# Designing a minibinder for a bacterial CopZ zinc binding domain

How does a small helical protein grip a surface where hydrocarbon, charge and exposed backbone lie side by side? The target, a bacterial CopZ zinc binding domain-containing protein, offers helices bearing both nonpolar and charged residues, next to loops rich in arginine. A binder must cover the nonpolar parts without stranding polar groups away from water.

Target sequence: MSSCCGSPDRVRAAVTSRCPQSGAKGLTVDLLTVKALLCESALRVVGEGPYRFCADPTCAVVYFDDEGHVFNTADLRVPVWQKQPVGAGRICYCFDENEASMAREFAETGRCDAPQRVRAHIAAGRCACEVRNPRGACCLGDVMKAVARIEAESASVIQK

Starting binder, 64 residues: GEEERNRLFQKLLKANKEFIRKLPPEKYPLAEKVMDLVERFQEDPESVSEEEVEEAIREIERNR

Backbone model:
């Protein structure tokens, strides 16, 4: 018997972390986001959560709860870019930044200003990530990572 | 202008979030209509009038 934990609440948080299909660690997602992005048929059966988001690109499960209930890509009203082929997805749902257009901008100009465009929209108060992004989070980090990936891939091609 | 329209948009988002949290099945068409408005505003804010946003807020409030 291990020593007493400091709080019962910490034990409950640890139990709920893994996708029942992929085994990948889930990301916390607000029920608000889940309800905003499920199609109508899935909404009729949505529970009270808590739900988590499965980011595994080889797994069809998008949302899962503590009881193993799942919603997959077909249950959402929008594509989930983490489940799409690398380089093929809309990274920012609010402002329509996608990997193909960012790669094209970089190829044509030597740079991609998508992070700056997203920052300007956020500063102007036009962001609605909690109801537009399936992950329920700000897309800026993902846009920045996509740009970095595109730059790294371009540098590798040039070295040939 | 633009600042006023963005402020109304944030008010709409706040109202819509509260609405979605308690979303019964008979209100799904309203929720879809509001989300279409949100998407349209983000794509082209000038395509959405202040009155459209205000009316959507009033409709949400009537259906809480």
């Amino acid at each position: 018997m291990s020593s007493c934990c400091g709080s019962p609440d910490r034990v409950r948080a640890a139990v709920t972390s893994r996708c029942p299909q992929s085994g990948a660690k889930g990301l916390t997602v607000d029920l608000l986001t889940v309800k905003a992005l499920l199609c109508e048929s899935a909404l009729r059966v949505v529970g009270e959560g808590p739900y988590r988001f499965c980011a595994d690109p080889t797994c069809a499960v998008v949302y899962f709860d503590d009881e193993g209930h799942v919603f997959n890509t077909a249950d959402l009203r929008v594509p989930v870019w983490q489940k799409q082929p690398v380089g093929a997805g809309r990274i920012c749902y609010c402002f329509d930044e996608n990997e193909a257009s960012m790669a094209r901008e970089f190829a044509e100009t030597g740079r991609c200003d998508a992070p700056q465009r997203v920052r300007a929209h956020i500063a102007a108060g036009r962001c609605a990530c909690e109801v537009r992004n399936p992950r329920g989070a700000c897309c800026l980090g993902d846009v920045m990572k996509a740009v970095a990936r595109i730059e790294a891939e371009s540098a590798s091609v040039i070295q040939k | 202008g633009e600042e006023e329209r963005n402020r109304l948009f944030q008010k709409l988002l706040k109202a819509n979030k509260e609405f979605i949290r308690k979303l019964p099945p008979e209100k799904y068409p309203l929720a879809e209509k509001v989300m279409d408005l949100v998407e349209r505003f983000q794509e082209d804010p000038e395509s959405v009038s202040e009155e459209e946003v205000e009316e959507a807020i009033r409709e949400i409030e009537r259906n809480r």

The structures here are models, and every verdict on binding comes from calculation rather than experiment. Each candidate is made from the best design so far and compared with it. All mutations are in the binder, and residues of the target are identified as such.

## 1. V38I

V38, on helix 2, only grazes target A128. What does one more carbon do?

Result: Predicted binding is essentially unchanged, and the mutation is not kept. I38 also just brushes the alanine, apparently adding little useful surface.

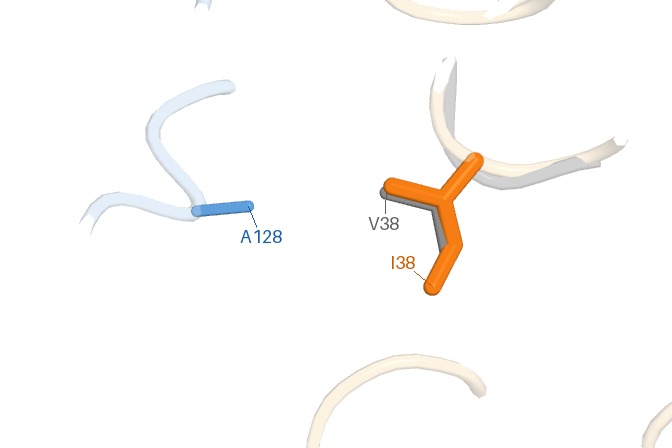
V38I beside target A128, with the old side chain in gray, the new one in orange and target residues in blue. Each close-up shows one of several predicted models, with close polar atoms joined by dashes; the discussion ignores those that don't recur across predictions.

## 2. E2W and Y28Q

E2, on helix 1, forms a salt bridge with target R126, while Y28, on helix 2, lies against target E40, L43 and R44. What happens with tryptophan and glutamine in their places?

Result: The candidate is expected to be a much weaker binder. The model cannot place it reliably. Losing the charge pair, the ring or both could be responsible.

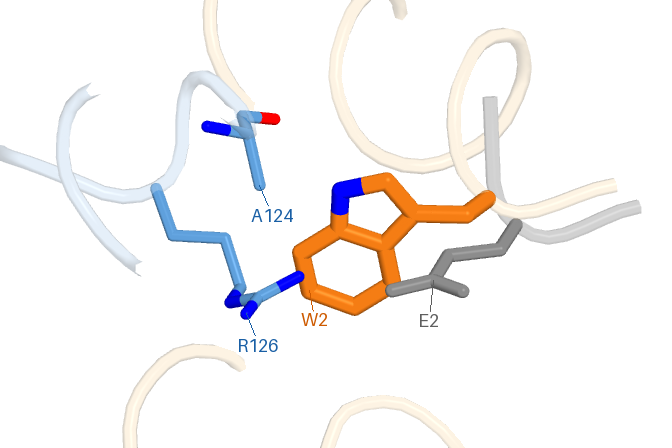
E2W near target A124 and R126, with the variant overlaid on the earlier pose.

## 3. Y28F and E39K

Y28 rests on target E40, L43 and R44, and E39, also on helix 2, makes salt bridges with target R77 and R132. How does removing a hydroxyl and reversing a charge play out?

Result: The candidate ranks about level and is not adopted. F28 retains the tyrosine's contacts. K39 loses both bridges but still lies against target R132, and binder N6 gains a hydrogen bond to target R126. The hydroxyl and bridges seem dispensable, though the effects might offset each other.

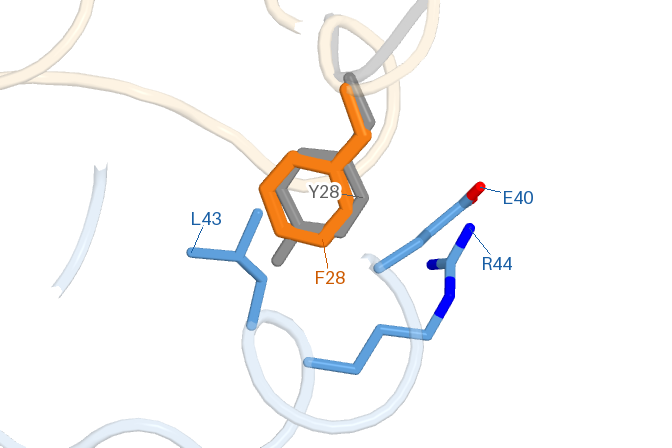
Y28F among target E40, L43 and R44.

## 4. R21F and Q42L

R21, on helix 1, leans on target L32, and its backbone hydrogen-bonds to target K35. Q42, on helix 2, touches target C94 and hydrogen-bonds to target R132 and the R126 backbone. How do two nonpolar replacements fare?

Result: They are predicted to impair binding severely. F21 keeps only the backbone bond, and L42 touches target C94 and R126 without hydrogen bonding. Nearby packing shifts, with binder F41 leaving target R126. Either mutation could contribute.

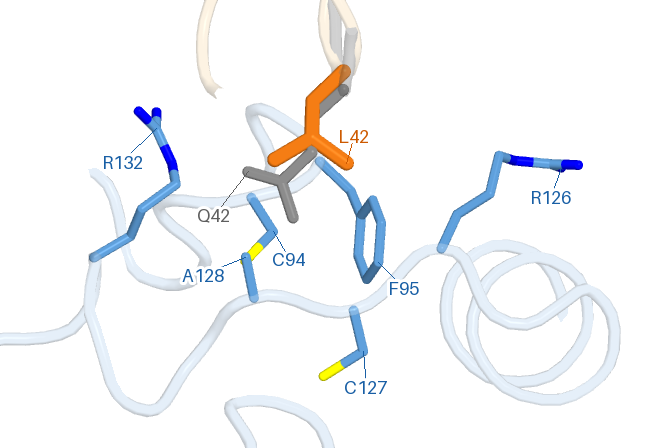
Q42L amid target C94, R126 and R132.

## 5. N6E and Q42L

N6, on helix 1, hydrogen-bonds to the backbone of target A124 and touches target R126. What if it becomes an acid while Q42, bonded to target R126 and R132, becomes leucine?

Result: The pair is computed to be strongly unfavorable. E6 forms a salt bridge with target R126, but binder E2 loses its own, and the hydrogen bonds of both amides disappear. Neither replacement can donate to a backbone carbonyl, which may matter.

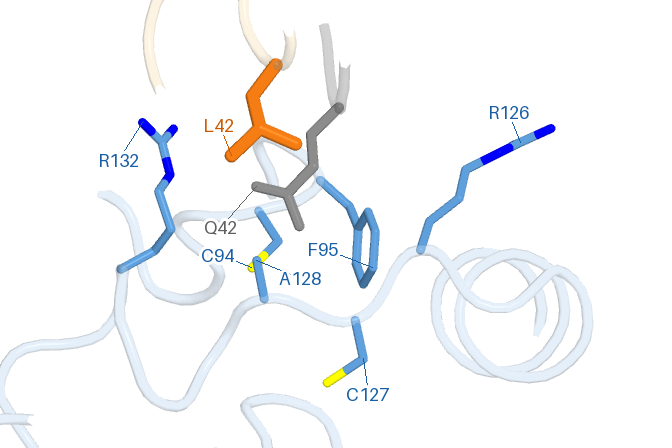
Q42L near target C94, R126 and R132.

## 6. I20E

I20, on helix 1, sits against target L32, K35 and A36. What does an acid do so near a lysine?

Result: Binding is predicted to diminish. E20 touches only target L32 and makes no salt bridge, while binder K17 and R21 lose some packing. This patch probably suits hydrocarbon, even around the lysine, whose long stem is nonpolar.

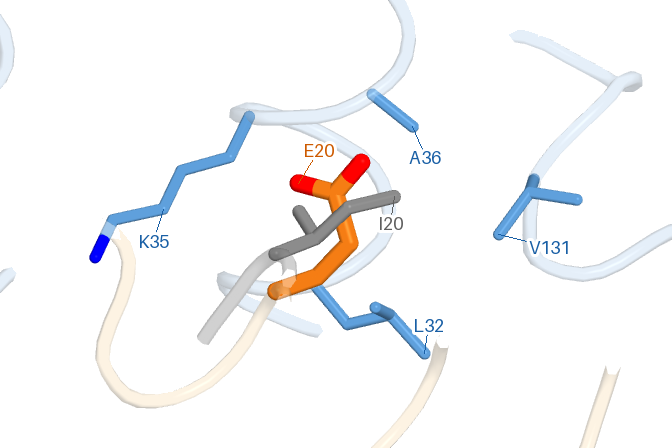
I20E beside target L32, K35 and A36.

## 7. Y28E

The ring of Y28 covers target E40, L43 and R44. How does glutamate compare?

Result: The candidate ranks far lower, with no dependable binding arrangement. Glutamate lacks the broad face and may be repelled by target E40. With Y28F tolerated in candidate 3, the ring looks like the important feature.

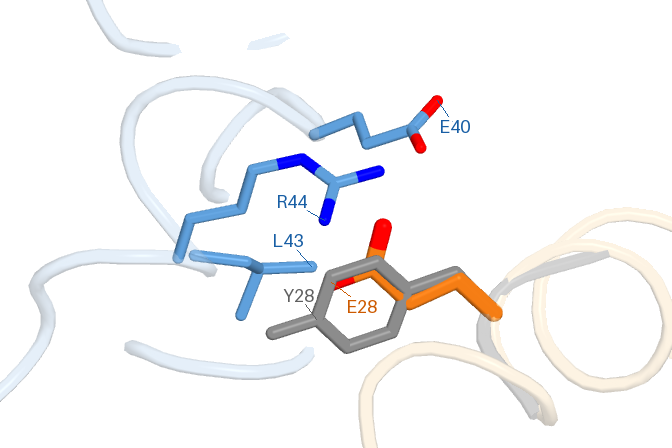
Y28E near target E40, L43 and R44, with the variant overlaid on the earlier pose.

## 8. K17E

K17, on helix 1, lies along target L32 and E130 and forms a salt bridge with the latter. What follows from reversing its charge?

Result: A much weaker binder is expected, and its placement becomes uncertain. Two acids facing each other would plausibly turn attraction into repulsion.

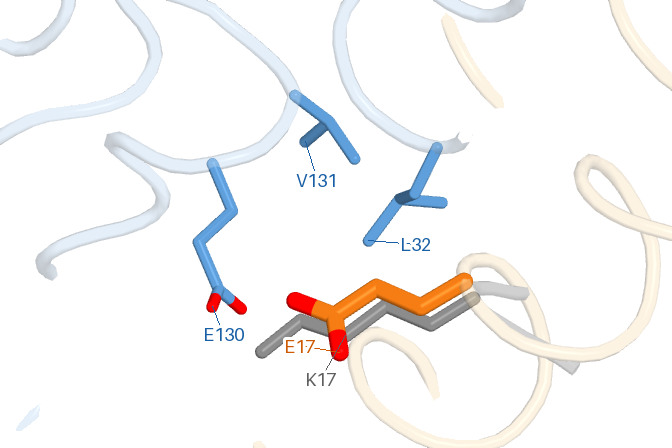
K17E near target L32 and E130, with the variant overlaid on the earlier pose.

## 9. Q10Y and Q42V

Q10, on helix 1, hydrogen-bonds to the backbone of target G125, and Q42 bonds to target R126 and R132. What do tyrosine and valine make of these positions?

Result: They are predicted to diminish binding sharply. Y10 only skims target R126, and V42 rests on target C94, F95 and D96. Binder E43 gains a bridge to target R90, but binder E2, N6 and F41 lose contacts, suggesting a loosened hold on the target's R126 loop.

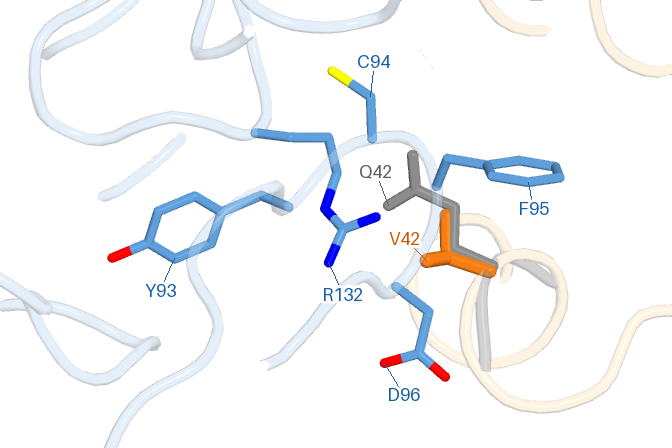
Q42V near target C94, F95 and D96, with the old binder overlaid on the new pose.

## 10. E39D and F41Y

E39 bridges target R77 and R132, and F41, on helix 2, presses on target R126. What do a shorter acid and an added hydroxyl bring?

Result: The candidate ranks much lower. D39 preserves both bridges, whereas Y41 has no consistent target contact. That casts suspicion on F41Y, although neither mutation is tested alone.

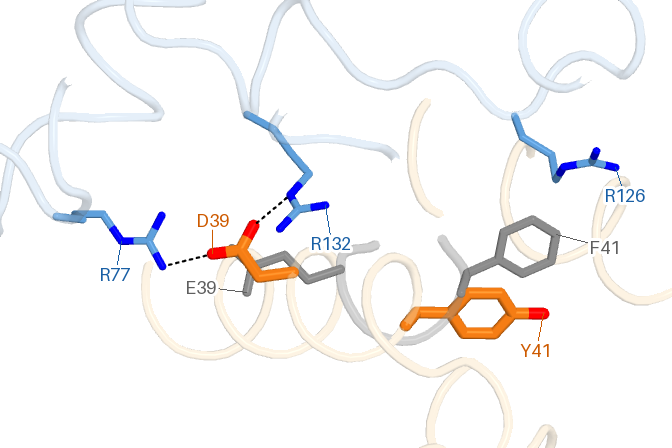
E39D and F41Y with target R77, R126 and R132.

## 11. I20Q

I20 contacts target L32, K35 and A36. How does an uncharged polar side chain behave here?

Result: The mutation is computed to be highly unfavorable. Like E20, Q20 holds only target L32, so lost nonpolar packing is a likelier cause than charge. The contacts do not explain why glutamine fares worse than glutamate.

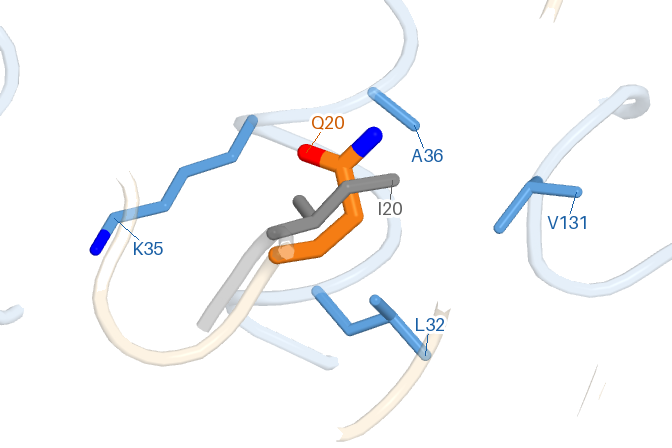
I20Q beside target L32, K35 and A36.

## 12. Q42M

Q42 touches target C94 and hydrogen-bonds to target R126 and R132. What does flexible methionine offer?

Result: It is predicted to impair binding. M42 reaches target C94, A128 and R132 but forms neither hydrogen bond. This lone mutation suggests that packing cannot replace the amide, consistent with the leucine and valine candidates.

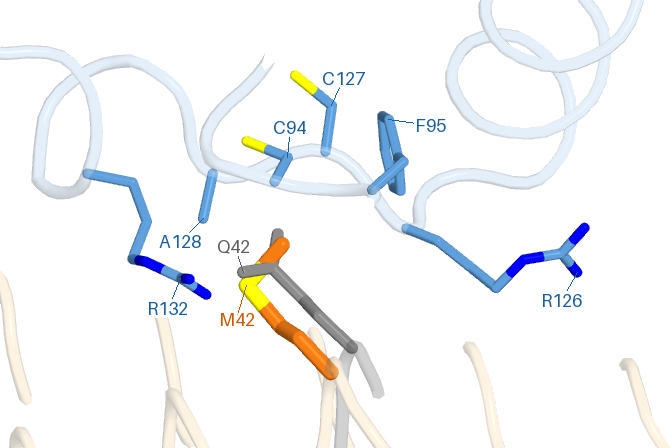
Q42M among target C94, A128 and R132.

## 13. R21A and E39Y

R21 leans on target L32, and E39 pairs with target R77 and R132. What comes of trimming one and making the other aromatic?

Result: The candidate is expected to be a far weaker binder. A21 keeps its backbone bond to target K35 but loses L32. Y39 hydrogen-bonds to target R77 and touches R132. Since candidate 3 tolerates losing the bridges, the missing arginine or the tyrosine's bulk may be the cause.

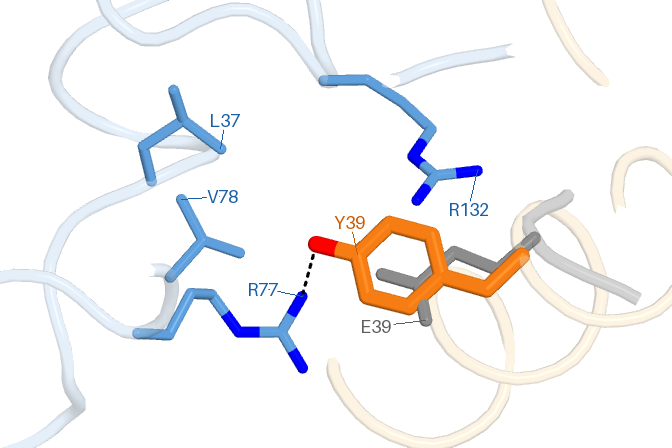
E39Y beside target R77 and R132.

## 14. F9L and R21F

F9, on helix 1, lies against target R126, and R21 against target L32. What happens when one position gives up a ring and the other acquires one?

Result: Predicted binding falls steeply. L9 still touches target R126, but binder F41 no longer does, and F21 misses target L32. New bridges from binder E43 to target R90 and R132 apparently cannot compensate. Every R21 replacement so far loses that leucine, though always alongside another mutation.

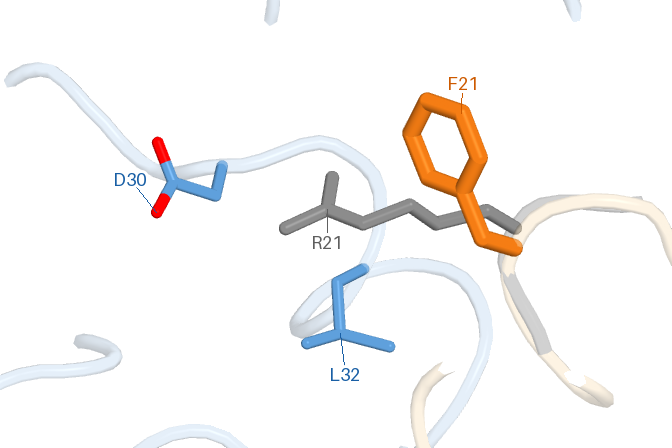
R21F near target D30 and L32.

## 15. F9P and I20T

F9 contacts target R126, and I20 contacts target L32, K35 and A36. How do proline and threonine serve on helix 1?

Result: The candidate ranks far lower and has no trustworthy docked position. Proline may disrupt the helix, and threonine offers less hydrocarbon than isoleucine, but their effects cannot be separated.

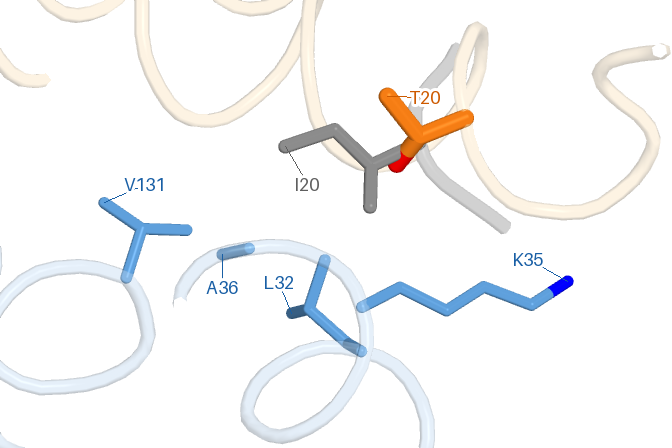
I20T near target L32, K35 and A36, with the variant overlaid on the earlier pose.

## 16. M35R and V53F

M35, on helix 2, touches target V131, while V53, on helix 3, makes no lasting target contact. What do arginine and phenylalanine do here?

Result: The pair is predicted to boost binding, and this becomes the best design so far. R35 lies against target R77 despite their like charges, and F53 stays off the interface. Binder E32 gains a salt bridge with target R77 and binder F9 reaches target A128, while binder I20 loses target A36. The new contacts may explain the gain, but neither mutation can claim it alone.

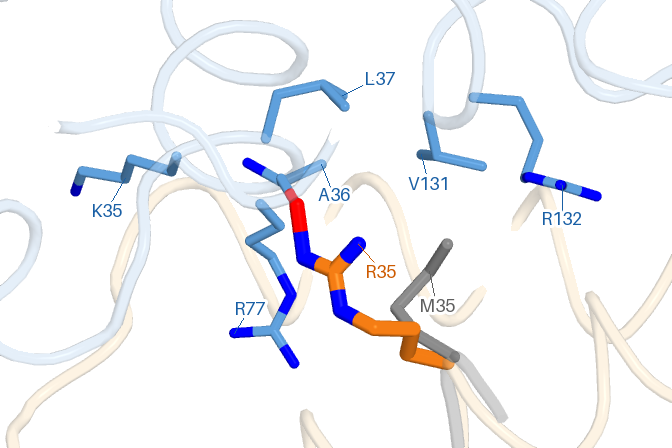
M35R near target R77, V131 and R132.

## 17. Q10R and K17W

In this design, Q10 hydrogen-bonds to the backbone of target G125 and C127, and K17 touches target L32 and bridges to E130. How do larger side chains compare?

Result: They are computed to be very unfavorable and are not kept. No reliable complex emerges. Tryptophan cannot form the salt bridge, and arginine may fit the loop backbone poorly.

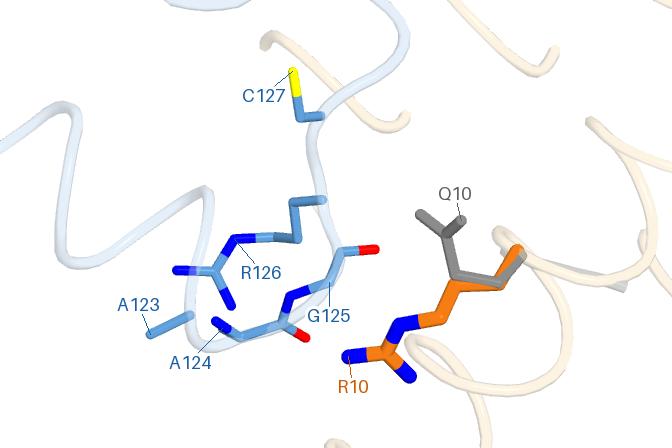
Q10R near target G125 and C127, with the variant overlaid on the earlier pose.

## 18. E39I

E39 now rests against target R132 without its earlier salt bridges. What does isoleucine change?

Result: It is predicted to improve binding and is carried forward. I39 keeps the contact, and binder R35 now also lies near the like charge of target R132. Compact hydrocarbon may suit the arginine's stem better than an unpaired acid, though the contacts alone do not establish this.

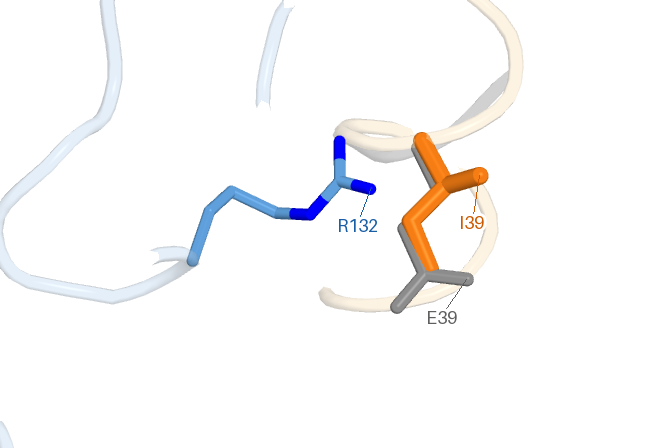
E39I beside target R132.

## The final design

Candidate 18 is the best overall, carrying M35R, V53F and E39I. It ranks far above the start, and its interface is modelled with confidence.

Final sequence: GEEERNRLFQKLLKANKEFIRKLPPEKYPLAEKVRDLVIRFQEDPESVSEEEFEEAIREIERNR

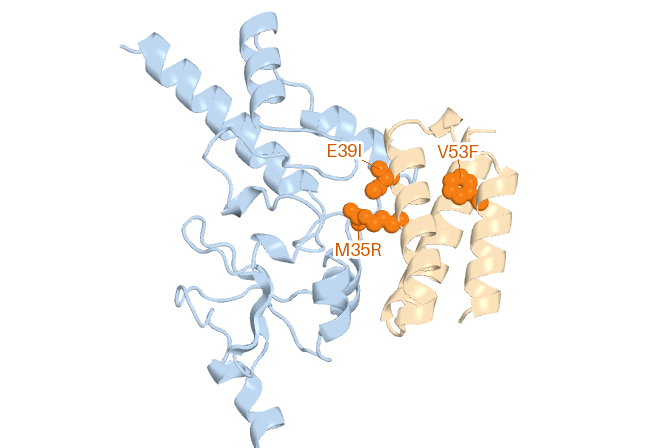
The final complex, with the target in pale blue, the binder in pale orange and the mutated side chains as orange spheres.

## What this target wants

The predictions favor a positive charge at binder position 17 facing target E130, nonpolar I20 against target L32 and K35, and an aromatic ring at 28 across target E40, L43 and R44. They also favor Q42, whose amide bonds to target R126 and R132.

Paired mutations give more tentative support for keeping binder E2, N6, F9, Q10 and F41 around the target's R126 loop, and R21 against target L32. Beside the target's R77 and R132, the favored combination is binder E32, R35 and I39, with F53 outside the interface.

The calculations argue against acids at binder positions 17 and 28, polar residues at 20 and nonpolar ones at 42. They also suggest that a nearby target arginine does not always call for an acid, since its hydrocarbon stem is a surface to pack against too.